# Designing a minibinder against a Bacteroidota response regulator

The target is a response regulator from Bacteroidota, or possibly one domain of it.

Target sequence: MEVTTLKTYPRAEILHKRLFIIDDDVEDQEIFMEAVSEVDKSIQCYTATSGEEALKQLEREMIMLPDLIFLDLNMPKLNGKQILREIKNLRQLRSIPVIMYSTSFAPRDLEEIDTLGAAHHLQKPSRFEDLCRSLKLILCQDWRKL

Starting binder sequence: SRRHEERLEALRRAARHGTEREFEEALSDFIAQEVADGGFPDSPKDPPYRYARKVGARILLEALREAAQ

This is the structural model for those sequences.
């Protein structure tokens, strides 16, 4: 059904041009940015390796807020659920869609991140090409409207 | 693909039940095939190579955690 729809549609436009990836694994961040570049080289990516760093960057740089955040669920000091809650509790940030991006999601995690206001979740694929394909679909979706 | 899933499952089996050498052999095969399937040059710097290696690391870490339970 969804595959048939994709076959018949004209090429969708990239709707998100300023991304923020929050992930404590620098190599995962680099690979993510390379996958984004394969989709659209004009997309700007900003990074943070911890929740504390991410929140400082977002608050300090308020005039250039990202239009989409990718947030790793499991980080050592402050887990992704806590960071998601903090983002959604701040008036100036809560409207920014957050996509949870993790190697795995337990069913309880999915219920909790949905309740906390995550826009979507993406399990890290096992192939680079699948990552690129998933990112293209996500970047062509208008997450602010749902 | 079906071949990708079979290689992934072989890698999981080697991580859970194999020797270190058996895992290294399965990982080397997994990486080589992912690079070949992606059409990229066979280079450690290319994204498919680096991503396949990260997938292998995740699988091994998972198996080690399961064994410690």
């Amino acid at each position: 059904m969804e595959v048939t729809t994709l076959k018949t549609y004209p090429r969708a436009e990239i709707l998100h041009k300023r991304l923020f990836i929050i992930d404590d694994d620098v190599e995962d961040q680099e690979i993510f940015m390379e996958a984004v570049s394969e989709v659209d080289k004009s997309i700007q990516c900003y990074t943070a390796t911890s929740g504390e760093e991410a929140l400082k960057q977002l608050e300090r740089e308020m005039i250039m807020l990202p239009d989409l955040i990718f947030l790793d669920l499991n980080m050592p000091k402050l887990n992704g659920k806590q960071i998601l809650r903090e983002i959604k509790n701040l008036r100036q940030l809560r409207s920014i869609p957050v996509i949870m991006y993790s190697t795995s999601f337990a069913p309880r995690d999915l219920e909790e991140i949905d309740t906390l206001g995550a826009a979507h979740h993406l399990q890290k694929p096992s192939r680079f090409e699948d990552l690129c394909r998933s990112l293209k679909l996500i970047l062509c979706q208008d997450w602010r409207k749902l | 693909s079906r071949r990708h899933e079979e290689r992934l499952e072989a890698l999981r089996r080697a991580a859970r039940h194999g020797t270190e050498r058996e895992f290294e052999e399965a990982l080397s095969d997994f990486i080589a095939q992912e690079v070949a399937d992606g059409g990229f040059p066979d280079s450690p710097k290319d994204p498919p190579y680096r991503y396949a290696r990260k997938v292998g690391a995740r699988i091994l870490l998972e198996a080690l955690r399961e064994a410690a339970q």

All structures here, and all gains and losses in binding, are computational estimates rather than measurements.

## Helix 3 and the surface it faces

Round 1 makes the binder replacements P47L, Y51S and R53E, all in helix 3. Pro47 rests against the target's Glu34 and Phe128, while Arg53 has no stable contact. Tyr51 lies against target Ile31 and the stretch from Pro125 to Phe128, and hydrogen-bonds to the Pro125 backbone.

Introduce these replacements and the result is a predicted decline in binding. The variant cannot be placed reliably on the target. Serine is too small to cover what tyrosine covers, a plausible cause, though the other replacements may contribute. The starting sequence remains the working design, the best so far.

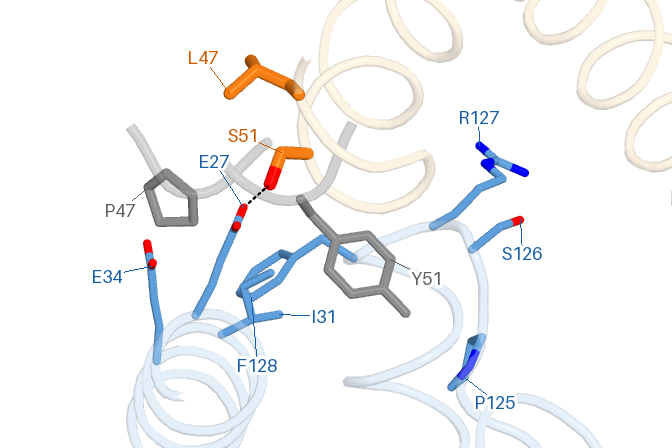
Y51S and P47L near target Ile31, Glu34 and Pro125 to Phe128, with old side chains gray, new ones orange and target residues blue. Each close-up shows one of several predicted models, with close polar atoms joined by dashes; some don't hold up in repeat predictions, and the text doesn't count them.

Round 2 combines E34Y, Y51K and K54Q. The binder's Glu34, in helix 2, forms a salt bridge with target Arg127. Lys54 pairs with the target's Asp25 and Asp28, and Tyr51 has the contacts just described.

What this combination does is reduce predicted binding, leaving the pose uncertain. It removes charges that complement the target and exchanges an aromatic ring for a charged chain. Either could be costly, and the variant is dropped.

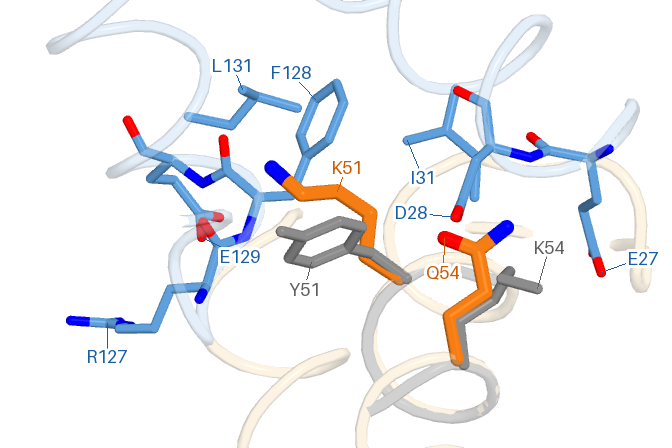
Y51K and K54Q, overlaid on the earlier pose, near target Glu27, Asp28, Ile31 and Phe128.

Round 3 tries P47S, Y51F and R58V. Pro47 and Tyr51 both touch target Phe128. The binder's Arg58 forms a salt bridge with target Asp28 and lies against Thr103 and Lys124.

It seems from the prediction that this variant binds less strongly than the working design, and it is set aside. No dependable pose emerges. Phenylalanine keeps the ring but lacks the hydroxyl that presumably bonds to target Pro125. With the proline and arginine also gone, the hydroxyl's own worth is unknown.

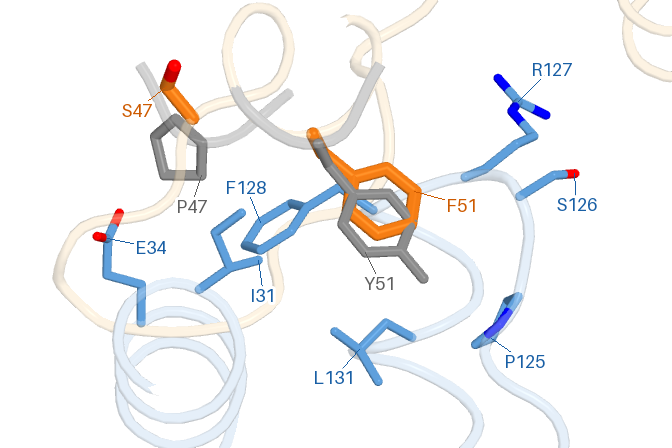
Y51F and P47S, overlaid on the earlier pose, near target Ile31, Glu34, Pro125 and Phe128.

Round 4 pairs R50Y with R58L. The binder's Arg50 forms salt bridges with the target's Glu30 and Glu34 and touches Ile31, while Arg58 pairs with target Asp28.

With these replacements, the modelled binder holds the target less firmly, and its placement is unclear. Tyr51 is intact, so it is evidently not sufficient. Uncharged side chains probably suit this acidic target helix poorly, and both arginines stay.

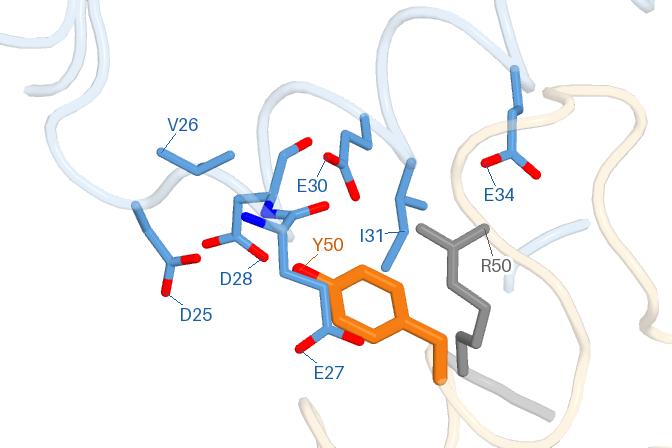
R50Y, overlaid on the earlier pose, near target Glu27, Glu30, Ile31 and Glu34.

## Helices 1 to 3 and the connecting loop

Round 5 makes V35T in helix 2, with D37E and F40Y in the following loop. Val35 has no stable contact, Asp37 grazes target Arg127, and Phe40 grazes target Glu129.

Introduce this set and you get an improvement in predicted binding, so it becomes the working design. Thr35 and Glu37 make no lasting contact, and Tyr40 still only brushes Glu129. The binder's Glu34, however, no longer sits close to that target glutamate. Relief of like-charge repulsion may help, but no single replacement can be credited.

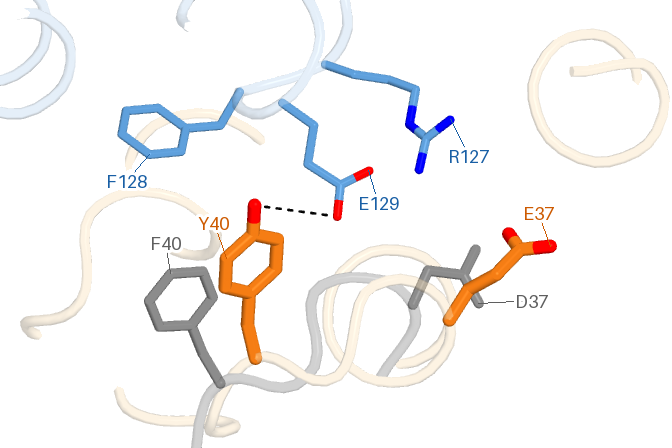
F40Y and D37E beside target Arg127, Phe128 and Glu129.

Round 6 tests L8K, Y51I and R58K. Leu8, in helix 1, touches target Ser126. Tyr51 still spans target Ile31 and Pro125 to Phe128, and Arg58 still pairs with target Asp28.

What these replacements do is sharply reduce predicted binding, and they are discarded. The complex has no reliable arrangement. Isoleucine is hydrophobic but lacks tyrosine's reach, flat ring and hydroxyl, so hydrophobicity alone may not satisfy this site. The new lysines could share the blame.

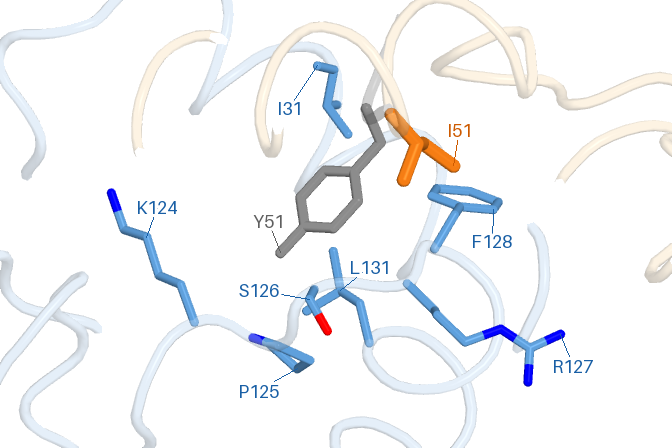
Y51I, overlaid on the earlier pose, near target Ile31 and Pro125 to Phe128.

Round 7 introduces A10R in helix 1 and D46S just before helix 3. Neither original residue contacts the target consistently.

This variant seems, by prediction, to bind more strongly than the working design, and takes its place. The new side chains make no stable contact either, but the binder's Tyr40 gains a hydrogen bond to target Glu38. The effect may be indirect, through loop positioning or a more positive binder facing an acidic surface.

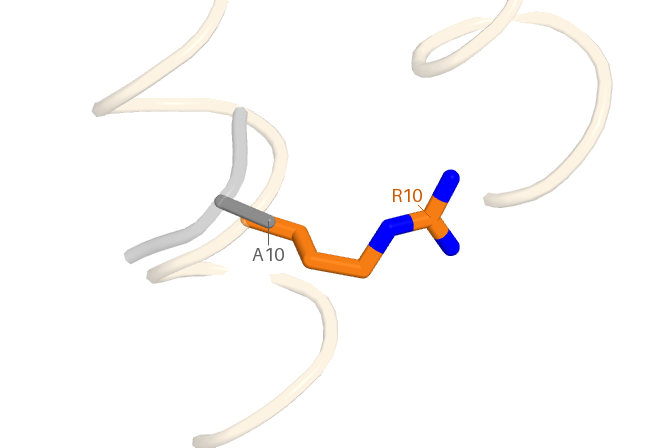
A10R, with no target residue close enough to be drawn.

Round 8 brings F30L and Q33G in helix 2, and I59V in helix 3. Phe30 just reaches target Ser126, and the others have no regular contact.

With this set, the binder is predicted to hold the target more firmly, and all three are carried forward. None of the new residues engages the target steadily. Elsewhere, binder Glu34 settles against target Arg127 and binder Arg58 hydrogen-bonds to the target's Pro125 backbone, while Leu8 eases away from Ser126. The helices may have adjusted to a better fit.

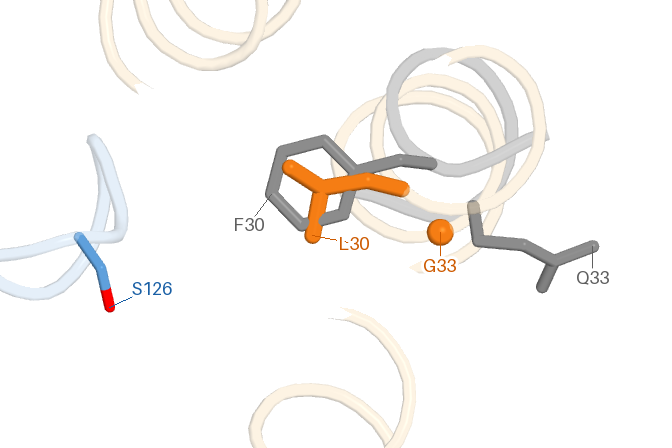
F30L and Q33G near target Ser126.

## Contacts around target Arg127, Phe128 and the acidic helix

Round 9 combines P48L and Y51R. Pro48 rests on target Phe128, and Tyr51 now reaches target Leu131 as well as its earlier partners.

Introduce this pair and predicted binding declines steeply, so neither is kept. The pose is unresolved. Arginine is large and can donate hydrogen bonds, but it probably substitutes poorly for an aromatic ring among nonpolar side chains. Losing the rigid proline may also disturb the start of helix 3.

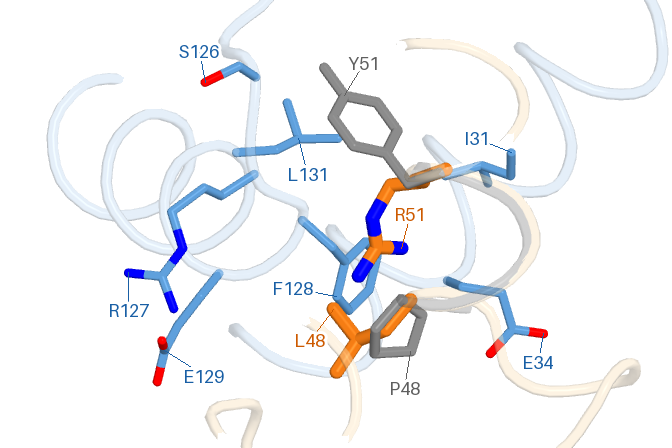
Y51R and P48L, overlaid on the earlier pose, near target Ile31, Phe128 and Leu131.

Round 10 makes L8Y, E34D and R50G. Leu8 now only skims target Ser126, and binder Glu34 forms its salt bridge with target Arg127. Arg50 touches target Ile31 and now pairs with Glu27 and Glu30.

What this set does is greatly reduce predicted binding, with no trustworthy pose, and it is abandoned. R50G is a likely contributor, since glycine offers no charge or side-chain packing and tends to destabilize helices.

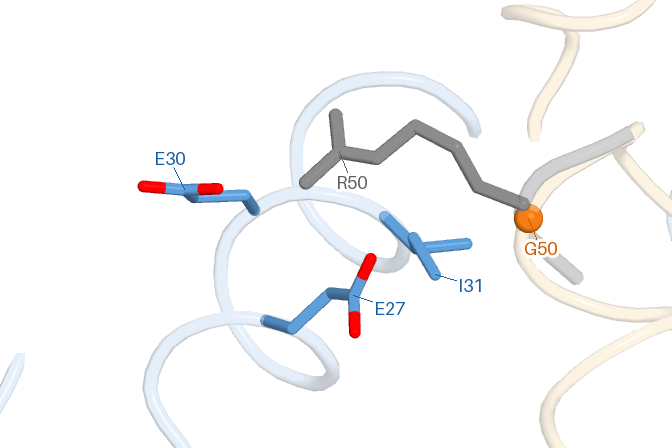
R50G, overlaid on the earlier pose, near target Glu27, Glu30 and Ile31.

Round 11 takes E34D again, this time with R3T. Binder Glu34 both leans on target Arg127 and pairs with its charge, while Arg3 has no stable contact.

It seems that the modelled variant binds more strongly than the working design, which it replaces. Asp34 still touches Arg127 but loses the salt bridge, and Thr3 makes no steady contact. The contacts do not explain the gain. They do come with a lesson: E34D can be tolerated, so its companions probably mattered in round 10.

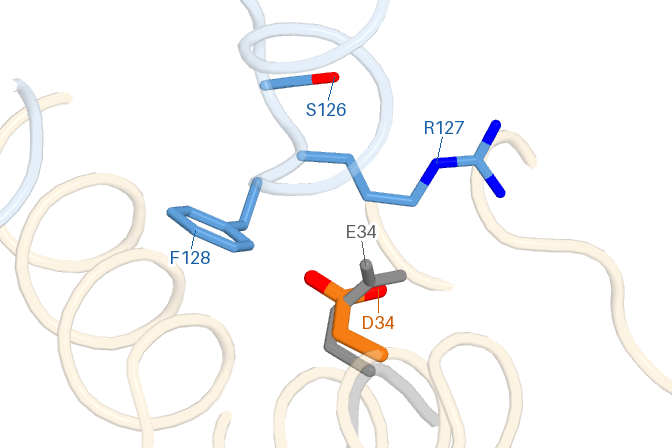
E34D beside target Ser126, Arg127 and Phe128.

Round 12 tries P48N, R50W and R58Y. Pro48 touches target Phe128, and Arg50 pairs with target Glu27 and Glu30. Arg58 lies against target Thr103 and Lys124 and bonds to the Pro125 backbone.

With these replacements, the binder is predicted to hold the target far less firmly, and they are not retained. No convincing pose is found. As in round 4, both arginines are lost, and aromatic bulk apparently cannot make up for them, although P48N complicates that reading.

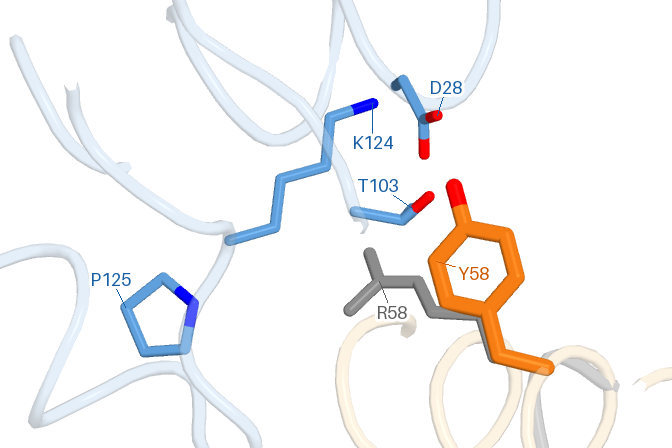
R58Y, overlaid on the earlier pose, near target Asp28, Thr103, Lys124 and Pro125.

Round 13 combines G38Q, P48M and R50Y. Binder Gly38, in the loop, grazes target Glu129. Pro48 still meets target Phe128, and Arg50 the acidic helix.

Introduce these and what follows is a large decline in predicted binding, again without a settled pose. The working design stands. Every variant lacking Arg50 has fared worse, which suggests that its charge matters, though each carries other replacements too.

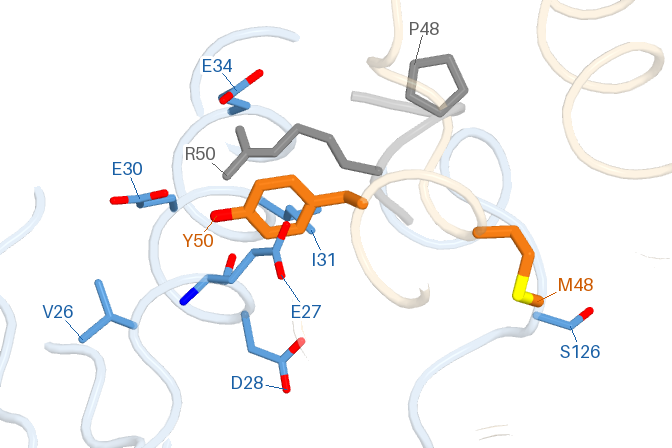
R50Y and P48M, overlaid on the earlier pose, near target Glu27, Glu30, Ile31 and Glu34.

## The binder's loop and the end of helix 2

Round 14 makes D34E, Y40N and P48E. Asp34 touches target Arg127. Tyr40 hydrogen-bonds to target Glu38 and, like Pro48, lies against target Phe128.

What this combination does is lower predicted binding, so it is dropped. Binder Glu34 regains its salt bridge with Arg127 and Glu48 still touches Phe128, but Asn40 has no stable contact. Binder Arg50 also loses its salt bridges to target Glu27 and Glu30, and Pro47 separates from target Glu34. These losses probably outweigh the restored charge pair.

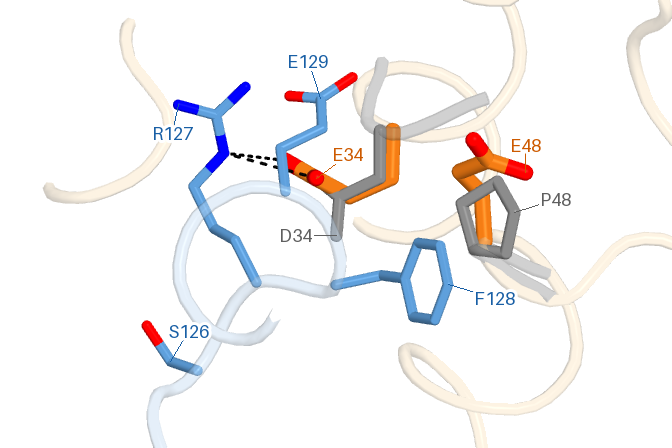
D34E and P48E near target Ser126, Arg127, Phe128 and Glu129.

Round 15 makes the single replacement E37W. By now the binder's Glu37 forms a salt bridge with target Arg127.

It seems that the E37W variant binds more strongly in the prediction, and it becomes the working design. Trp37 lies against target Glu38, Phe128, Glu129 and Cys132. Binder Tyr40 now packs against Glu38 too, while Asp34 draws back from Arg127. Here the gain belongs to one replacement. The broad indole ring probably buries enough surface to outweigh an exposed salt bridge.

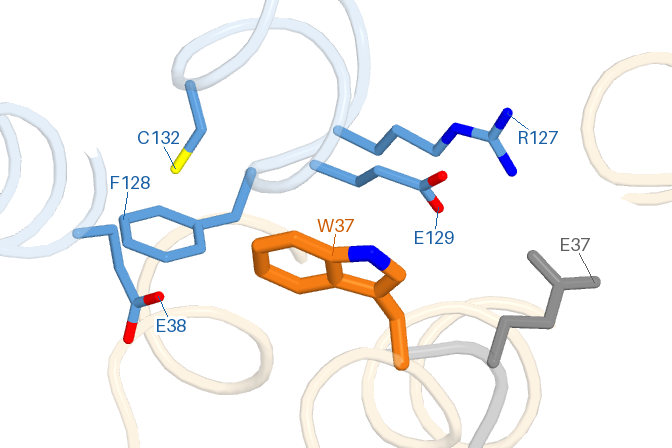
E37W among target Glu38, Arg127, Phe128, Glu129 and Cys132.

Round 16 tests D34N alone. Binder Asp34 makes only glancing contact with target Ser126 and Arg127.

With D34N, the binder is predicted to hold the target less firmly, and aspartate stays. Asn34 rests against Arg127 and hydrogen-bonds to the target's Phe128 backbone, so the added contacts do not explain the decline. A negative charge near Arg127 may be useful even without a salt bridge.

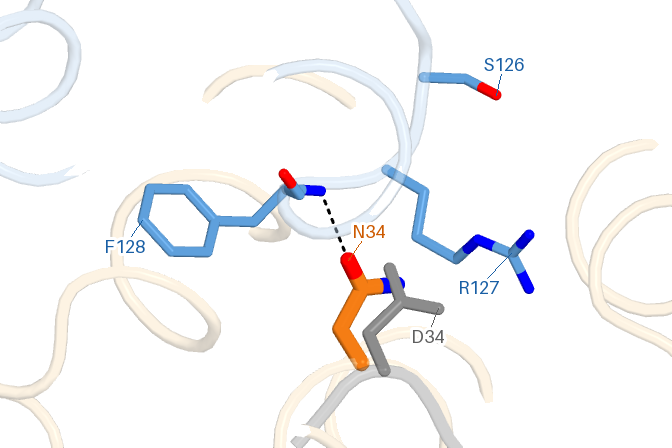
D34N beside target Ser126, Arg127 and Phe128.

## The interface as a whole

The best design is the one from round 15. It carries R3T, A10R, F30L, Q33G, E34D, V35T, D37W, F40Y, D46S and I59V relative to the start. Its predicted binding is far better, and its interface is modelled with confidence.

Final binder sequence: SRTHEERLERLRRAARHGTEREFEEALSDLIAGDTAWGGYPDSPKSPPYRYARKVGARVLLEALREAAQ

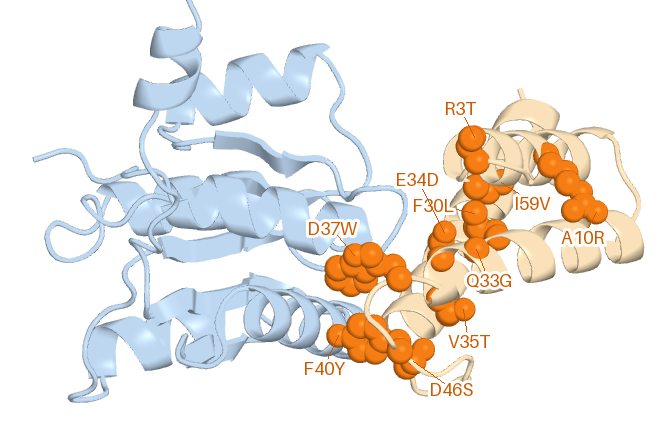
The final complex, with the target pale blue, the binder pale orange and side chains that differ from the start shown as orange spheres.

The predictions favor keeping the contact face of binder helix 3. Tyr51 supplies a ring and a hydrogen bond between target Ile31 and the Pro125 to Phe128 stretch, while compact Pro47 and Pro48 meet Phe128. Long, positive side chains suit the target's acidic patch, with Arg50 facing Glu27 and Glu30, and Lys54 facing Asp25, Glu27 and Asp28. Binder Arg58 touches target Thr103. Evidence for these positions comes from combined replacements, and binder His4 and Val55, which contact target Ser126, are untested.

In the binder's loop, the predictions favor aromatic side chains: tryptophan at 37, against target Phe128 and Cys132, and tyrosine at 40, bonded to target Glu38. At binder position 34 they prefer aspartate to its neutral amide. They argue against replacing Tyr51 or the prolines, stripping positive charge from the contact face of helix 3, or assuming that an extra salt bridge or hydrogen bond must improve a design.